Editing a nanobody against a bacterial DUF4390 protein

The target is a DUF4390 domain-containing protein from bacteria.

Target sequence: MFRSSTFFVLLLITQIGFSQKTWEEKGISITQLDTLSDGYKSLRASFIIENSSIYEVMNLILDVDGYDWVEGESKSKMLFMDKADSSFTFDFFVDIPWLFVKKTGRVKVDVSFENEIFHTRSTQIREYDRNEDYDLVDFYSAQWKLQKHGENHVKVGYLGVYQDQKMIINLNNIIISRIRKRLSGTLYNLKTRASEKNKPTQTLTWPRSANGTPIEINSRN

Starting nanobody, numbered sequentially along the chain: QVQLVESGGGLAQAGGSLRLSCAASGRTFILIESAWFRQPPGKEREFVAAGFWEEGVTYYADSVKGRFTISRDNAKNTVYLQMNSLKPEDTAVYYCAAFVRDTDNPRDESSYWGQGTQVTVSS

All structures and binding outcomes here are computational predictions, and none has been measured.

The first design makes two edits to the nanobody, p.Glu33Asp/p.Phe99Trp. Glu33, in the CDR1 loop, lies against the target's Trp98 and Arg178 and forms a salt bridge with the arginine. Phe99, in CDR3, touches the target's Pro97 and Trp98. This design is predicted to bind better than the starting nanobody and becomes the best design so far. Asp33 keeps the salt bridge and the contact with target Trp98, and Trp99 also rests on that tryptophan. A shorter acid may hold its charge in place with less flexibility, and a larger ring offers more surface, but the edits arrive together and neither can take the credit here.

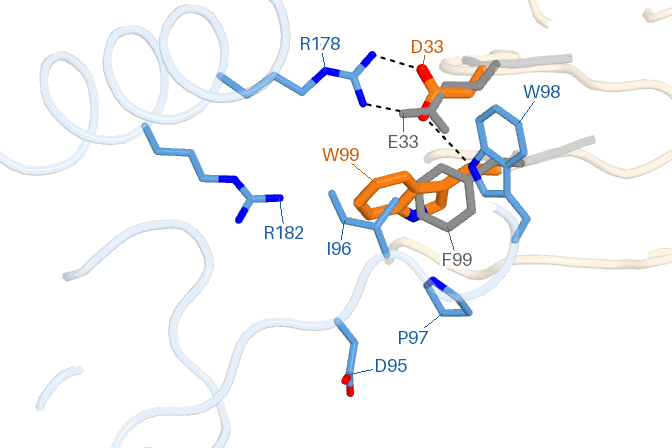
The p.Glu33Asp/p.Phe99Trp edits, with old side chains in gray, new ones in orange, and target residues including Pro97, Trp98 and Arg178 in blue. Each close-up shows one of several predicted models, with close polar atoms joined by dashes; a bond that most other predictions lack is treated as absent in the text.

Next comes p.Ile32Asp/p.Glu55Tyr. Ile32 in CDR1 only grazes the target's Arg178, while Glu55 in CDR2 makes a salt bridge with that arginine and leans on target Ile174. Predicted binding is far weaker, and both edits are dropped. The nanobody cannot be placed reliably on the target, so there are no new contacts to inspect. Losing the charge at position 55 is a plausible cause, though the new acid at position 32 may contribute.

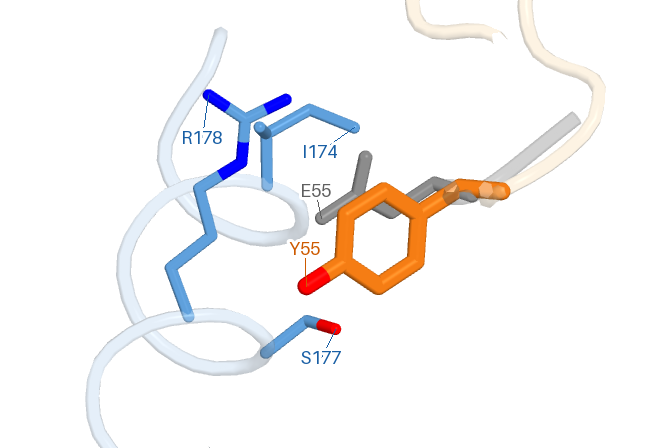
The p.Glu55Tyr edit, overlaid on the earlier pose, near target Ile174, Ser177 and Arg178.

The edit p.Ala50Leu enlarges a CDR2 residue that sits against the target's Trp98. The modelled interaction gets much weaker, so alanine stays. Again, no dependable binding pose emerges. Alanine's side chain is just a methyl group, and the likely explanation is that the space beside the target's ring cannot take a branched leucine.

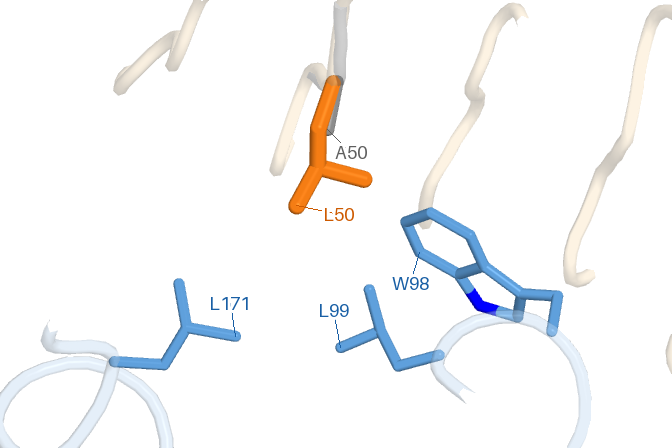
The p.Ala50Leu edit, overlaid on the earlier pose, with target Trp98, Leu99 and Leu171.

With p.Ala97Phe, the change falls on an alanine at the base of CDR3 that makes only faint contact with the same target Trp98. Predicted binding is stronger, and the edit is carried forward. Phe97 now presses on the tryptophan, and the nanobody shifts on the target. Its framework residue Phe37 meets target Pro97 and Trp98, and its Asp33 settles against target Arg178. In exchange, the binder's Ala35 leaves target Trp98 and its Phe47 leaves target Ile169. The new ring probably fills space that alanine left empty, whereas Ala50 was already snug against the target.

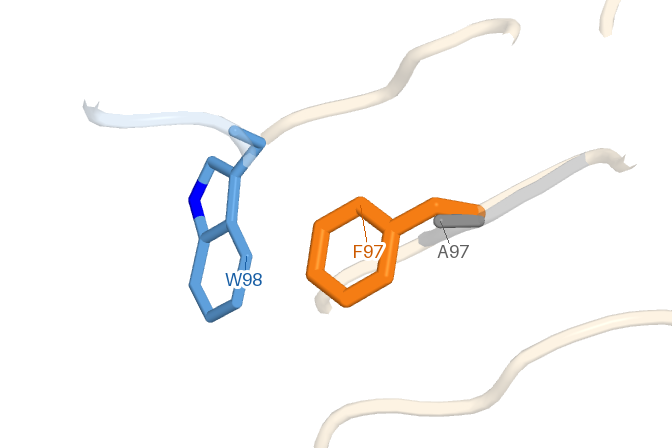
The p.Ala97Phe edit beside target Trp98, with the previous binder overlaid on the new pose.

Further along CDR3, p.Arg107Pro replaces an arginine that rests against the target's Lys26. The design is predicted to bind better and takes over as the best design so far. Proline touches the same lysine, so the contacts alone do not explain the gain. Removing a positive charge from beside a lysine may help. Proline could also stiffen the loop, though this comparison cannot show that stiffness matters.

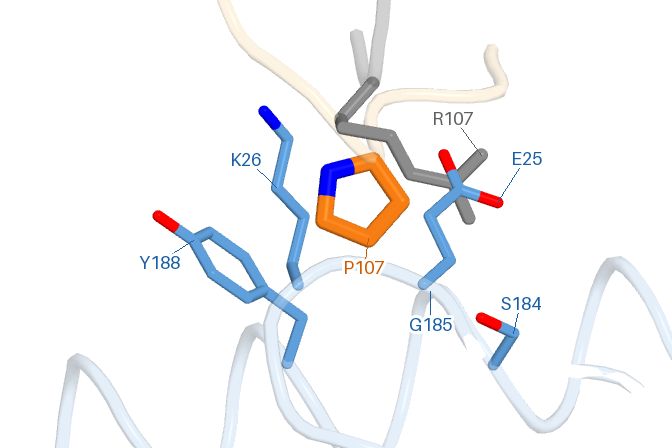
The p.Arg107Pro edit among target Glu25, Lys26, Ser184 and Tyr188.

In the same loop, p.Glu109Tyr changes a glutamate that just brushes the target's Glu71 and Lys181. The modelled interaction gets stronger, and Tyr109 joins the best design so far. It makes a backbone hydrogen bond to target Glu71 and lies against target Lys181, while the binder's Arg101 no longer sits close to that lysine's like charge. An aromatic ring is a good partner for the hydrocarbon stem of a lysine, and taking an acid away from the target's glutamate may also ease repulsion.

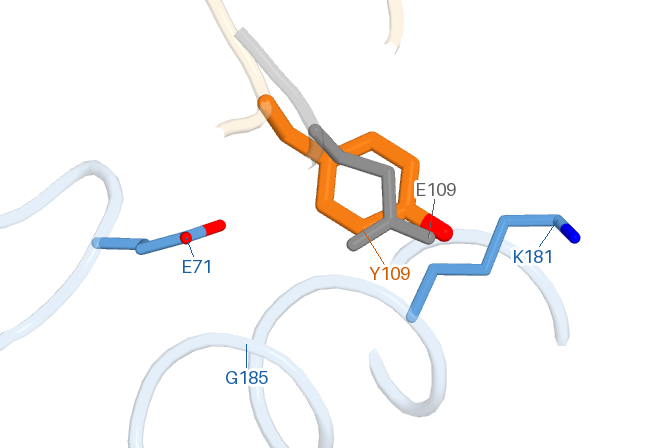
The p.Glu109Tyr edit with target Glu71, Lys181 and Gly185.

Back in CDR2, p.Val57Tyr swaps out a valine that touches the target's Ile174. Predicted binding is about the same, and valine is retained. The tyrosine reaches target Leu171 as well as Ile174, both on a helix. There seems to be room for a larger side chain here, but the added contact brings no clear benefit.

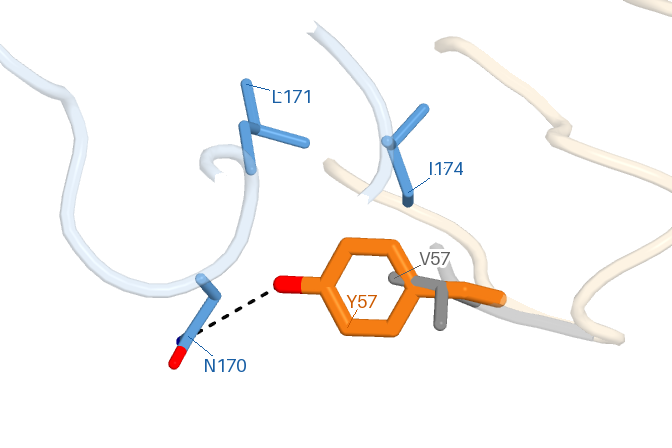
The p.Val57Tyr edit near target Asn170, Leu171 and Ile174.

The edit p.Tyr109Arg replaces the CDR3 tyrosine that hydrogen-bonds to target Glu71 and rests on target Lys181. This design is predicted to bind worse, so the tyrosine remains. Arg109 forms a salt bridge with the target's Glu25 and a hydrogen bond to the backbone of its Lys181, but it also lies against that lysine, bringing like charges together. The binder's Arg101 loses its own bridge to target Glu25, and its Ile32 loses contact with target Arg178, although its Tyr59 picks up target Leu171. The new salt bridge appears merely to replace an existing one, with repulsion as an added cost.

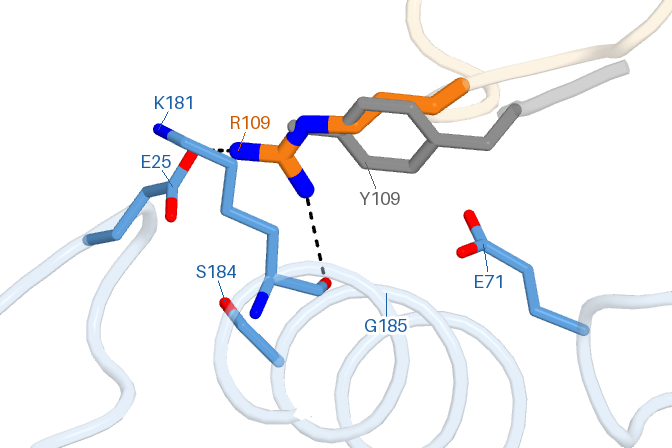
The p.Tyr109Arg edit with target Glu25, Glu71 and Lys181.

The next design, p.Glu55Arg, reverses the charge of the CDR2 glutamate that pairs with target Arg178 and touches target Ile174. The modelled interaction gets far weaker, and the edit is discarded. Arg55 only skims the target's Asn173, Ile174 and Ser177. The binder's Ile32 also comes away from target Arg178, and its Tyr109 loses the hydrogen bond to target Glu71. The likely problem is that the target's arginine has lost an acidic partner and gained a positive neighbor.

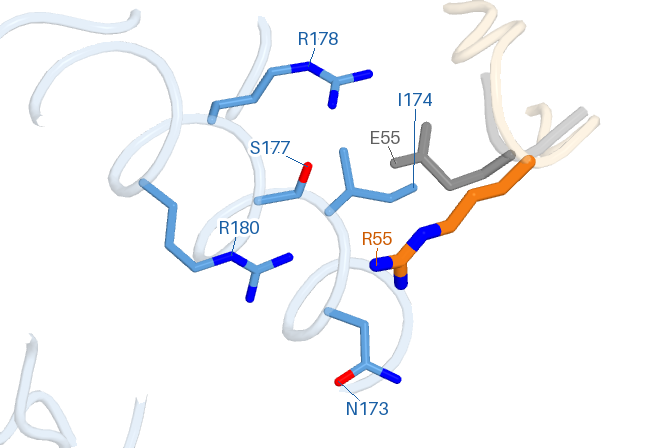
The p.Glu55Arg edit alongside target Asn173, Ile174, Ser177 and Arg178.

The edit p.Val57Ile adds one carbon to the CDR2 side chain lying on target Ile174. Predicted binding hardly changes, and the best design so far keeps its valine. Isoleucine touches the same target residue, and elsewhere the binder's Asp108 gains a backbone hydrogen bond to target Glu71. Together with the tyrosine result, this suggests that valine already supplies the useful hydrophobic contact.

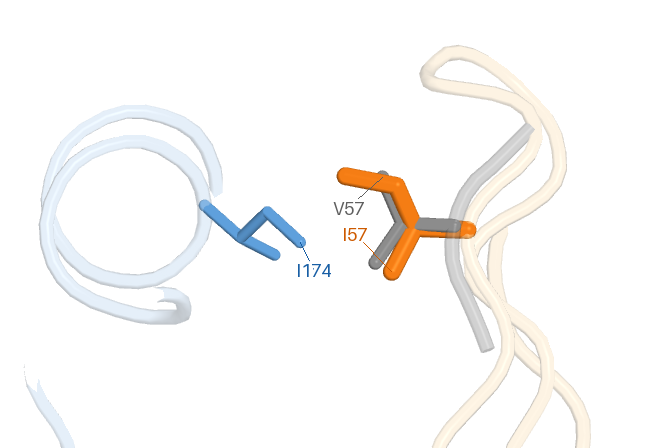
The p.Val57Ile edit next to target Ile174.

With p.Asp33Glu, CDR1 gets its original glutamate back. By now Asp33 is nestled against the target's Trp98 and Arg178, with a hydrogen bond to the first and a salt bridge to the second. The design is predicted to bind far worse, so aspartate stays. No trustworthy pose is found, even though the charge is unchanged. Glutamate did fit in the starting nanobody, which suggests that the interface, now carrying the binder's bulkier Phe97 and Trp99, no longer accommodates the extra carbon.

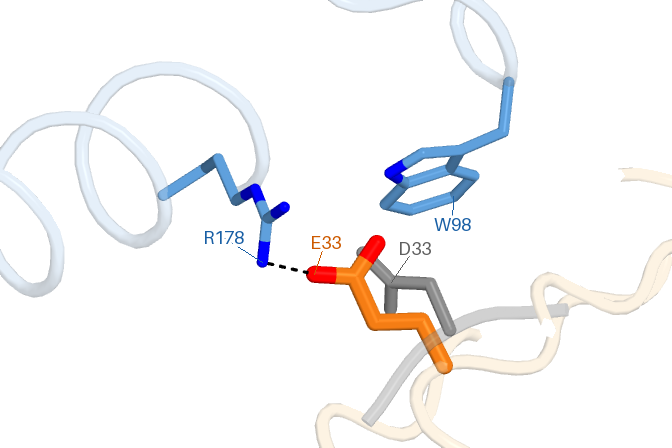
The p.Asp33Glu edit with target Trp98 and Arg178.

The edit p.Pro107Val replaces the CDR3 proline, which in the best design so far rests on the target's Tyr188. The modelled interaction holds roughly steady, and proline is kept. Valine touches target Glu25, Lys26, Ser184 and Tyr188, and the binder's Pro106 reaches target Glu25. However, the binder loses the salt bridge from Arg101 to target Glu25 and the hydrogen bond from Tyr109 to target Glu71. Broader packing and lost polar contacts may cancel out.

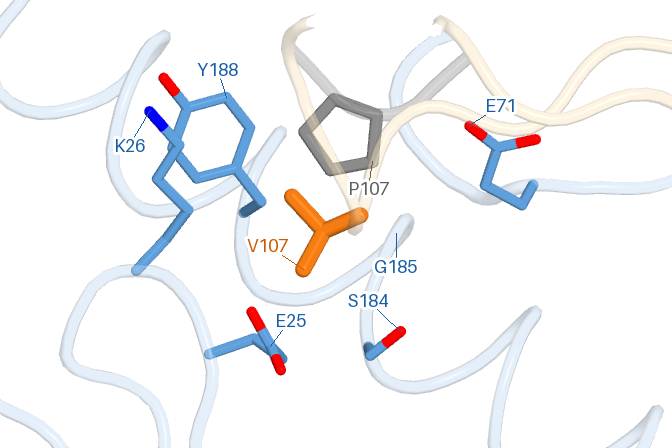
The p.Pro107Val edit among target Glu25, Lys26, Ser184 and Tyr188.

In p.Pro107Ala, the same proline on target Tyr188 gives way to a smaller residue. This design is predicted to bind about equally well and is not adopted. Alanine still touches the tyrosine. The same salt bridge and hydrogen bond disappear as with valine, while the binder's Tyr59 gains contact with target Leu171. Since proline, valine and alanine fare alike, the earlier gain here probably owes more to removing arginine than to proline's rigidity.

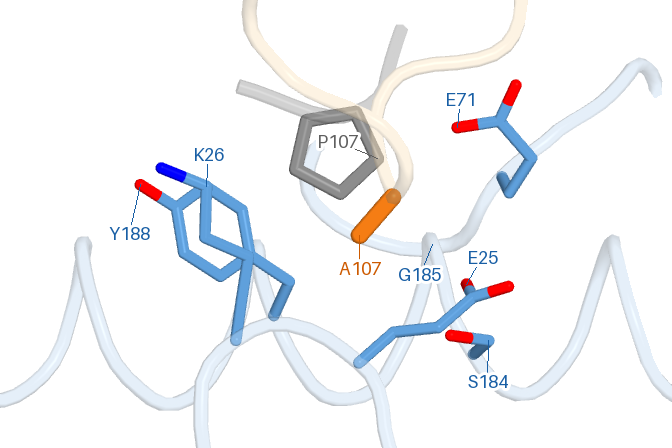
The p.Pro107Ala edit with target Glu25, Lys26, Glu71 and Tyr188.

The pair p.Asp33Trp/p.Pro107Leu changes both the CDR1 acid that engages target Trp98 and Arg178 and the CDR3 proline on target Tyr188. Predicted binding is much weaker, and neither edit is kept. The complex has no reliable predicted arrangement. Suspicion falls on Trp33, which removes the charge and adds bulk where even glutamate fares badly, but leucine at position 107 is not tested alone.

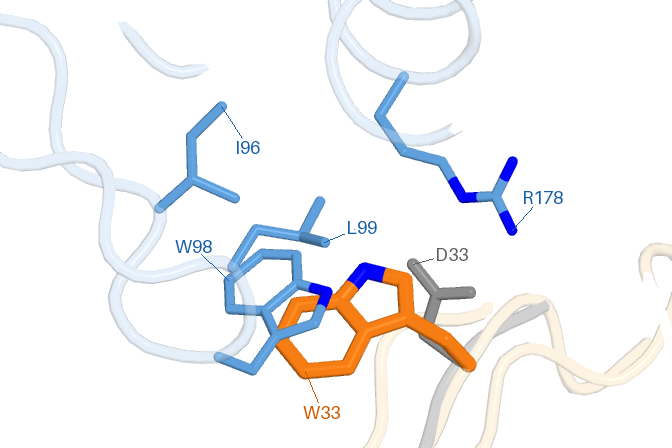
The p.Asp33Trp edit, overlaid on the earlier pose, near target Ile96, Trp98, Leu99 and Arg178.

The edit p.Glu55Phe puts an aromatic ring in place of the CDR2 glutamate that touches target Ile174 and bridges to target Arg178. The design is predicted to bind much worse, and glutamate stays. Phe55 lies along the target helix at Asn173, Ile174 and Ser177, but it cannot form a salt bridge. A neutral ring and a positive arginine both cost a great deal here, which points to the negative charge as the important feature.

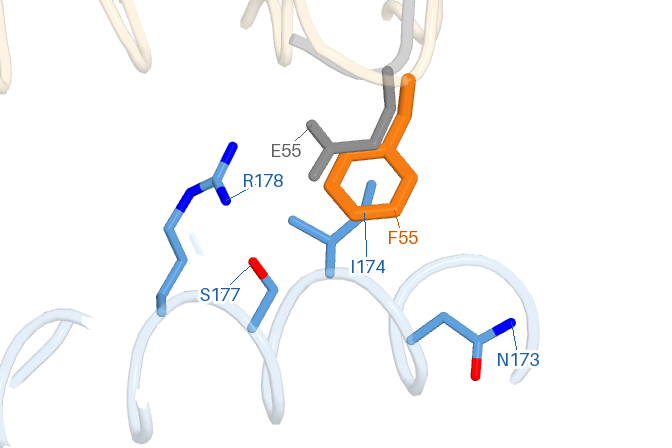
The p.Glu55Phe edit beside target Asn173, Ile174, Ser177 and Arg178.

With p.Asp33Thr, a small neutral residue replaces the CDR1 aspartate that hydrogen-bonds to target Trp98 and pairs with target Arg178. The modelled interaction gets far weaker, so the edit is set aside. Thr33 still touches the tryptophan but no longer hydrogen-bonds to it, and it offers the arginine a hydrogen bond in place of the salt bridge. The pose shifts too. Among other changes, the binder's Phe37 moves from target Trp98 to Phe100, and its Phe52 from target Leu99 to Trp98. A compact polar side chain apparently cannot stand in for a charged one here.

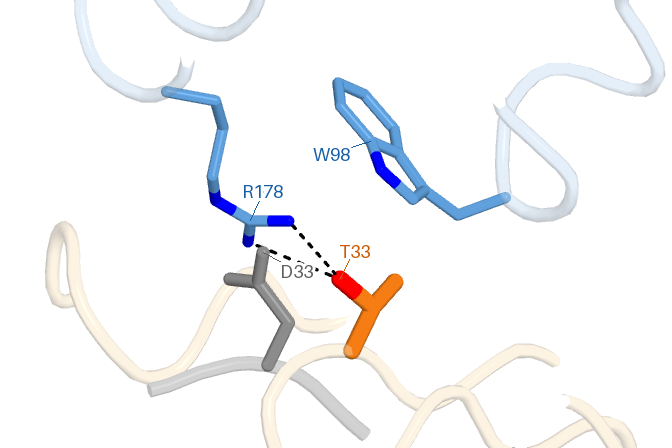
The p.Asp33Thr edit with target Trp98 and Arg178.

The best design overall carries p.Glu33Asp/p.Ala97Phe/p.Phe99Trp/p.Arg107Pro/p.Glu109Tyr. It is predicted to bind far better than the starting nanobody, and its interface is modelled with confidence.

Final nanobody: QVQLVESGGGLAQAGGSLRLSCAASGRTFILIDSAWFRQPPGKEREFVAAGFWEEGVTYYADSVKGRFTISRDNAKNTVYLQMNSLKPEDTAVYYCFAWVRDTDNPPDYSSYWGQGTQVTVSS

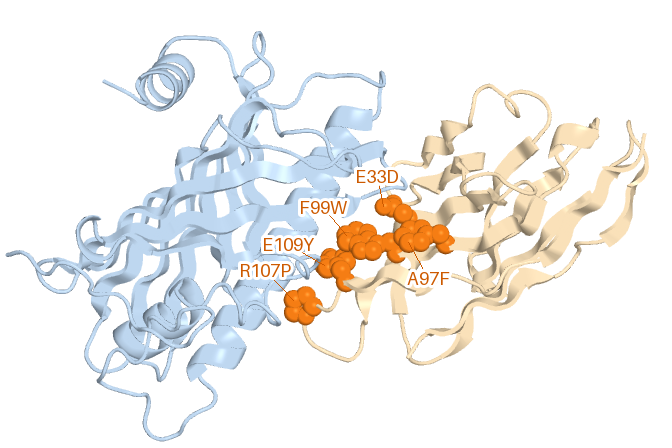
The whole final complex, with the target in pale blue, the binder in pale orange, and the side chains that differ from the start as orange spheres.

The predictions favor a binder that surrounds the target's Trp98 with aromatic rings and supplies acids to its Arg178. In this nanobody, the rings are Phe37, Phe97 and Trp99, of which only Phe97 is tested on its own, and the acids are Asp33 and Glu55. In the final setting, position 33 appears to need both the charge and the short reach of aspartate, while position 55 fares best as glutamate.

Around that core, the binder's Phe52 and Val57 cover the target's Ile174, its Phe47 and Tyr59 meet target Phe100, and its Glu54 and Arg101 form salt bridges with target Lys181 and Glu25, respectively. At binder position 109, beside the target's Glu71 and Lys181, the predictions prefer tyrosine to either glutamate or arginine. Binder position 107 does well with a small uncharged residue, and position 57 accepts valine, isoleucine or tyrosine about equally.

The predictions argue against giving up either acid at target Arg178, lengthening the binder's Asp33, crowding its Ala50 with a residue as large as leucine, or placing arginine beside the target's Lys26 or Lys181. Extra bulk is favored where it seems to fill a gap, but at this interface added packing is not predicted to make up for a lost salt bridge to the target's Arg178.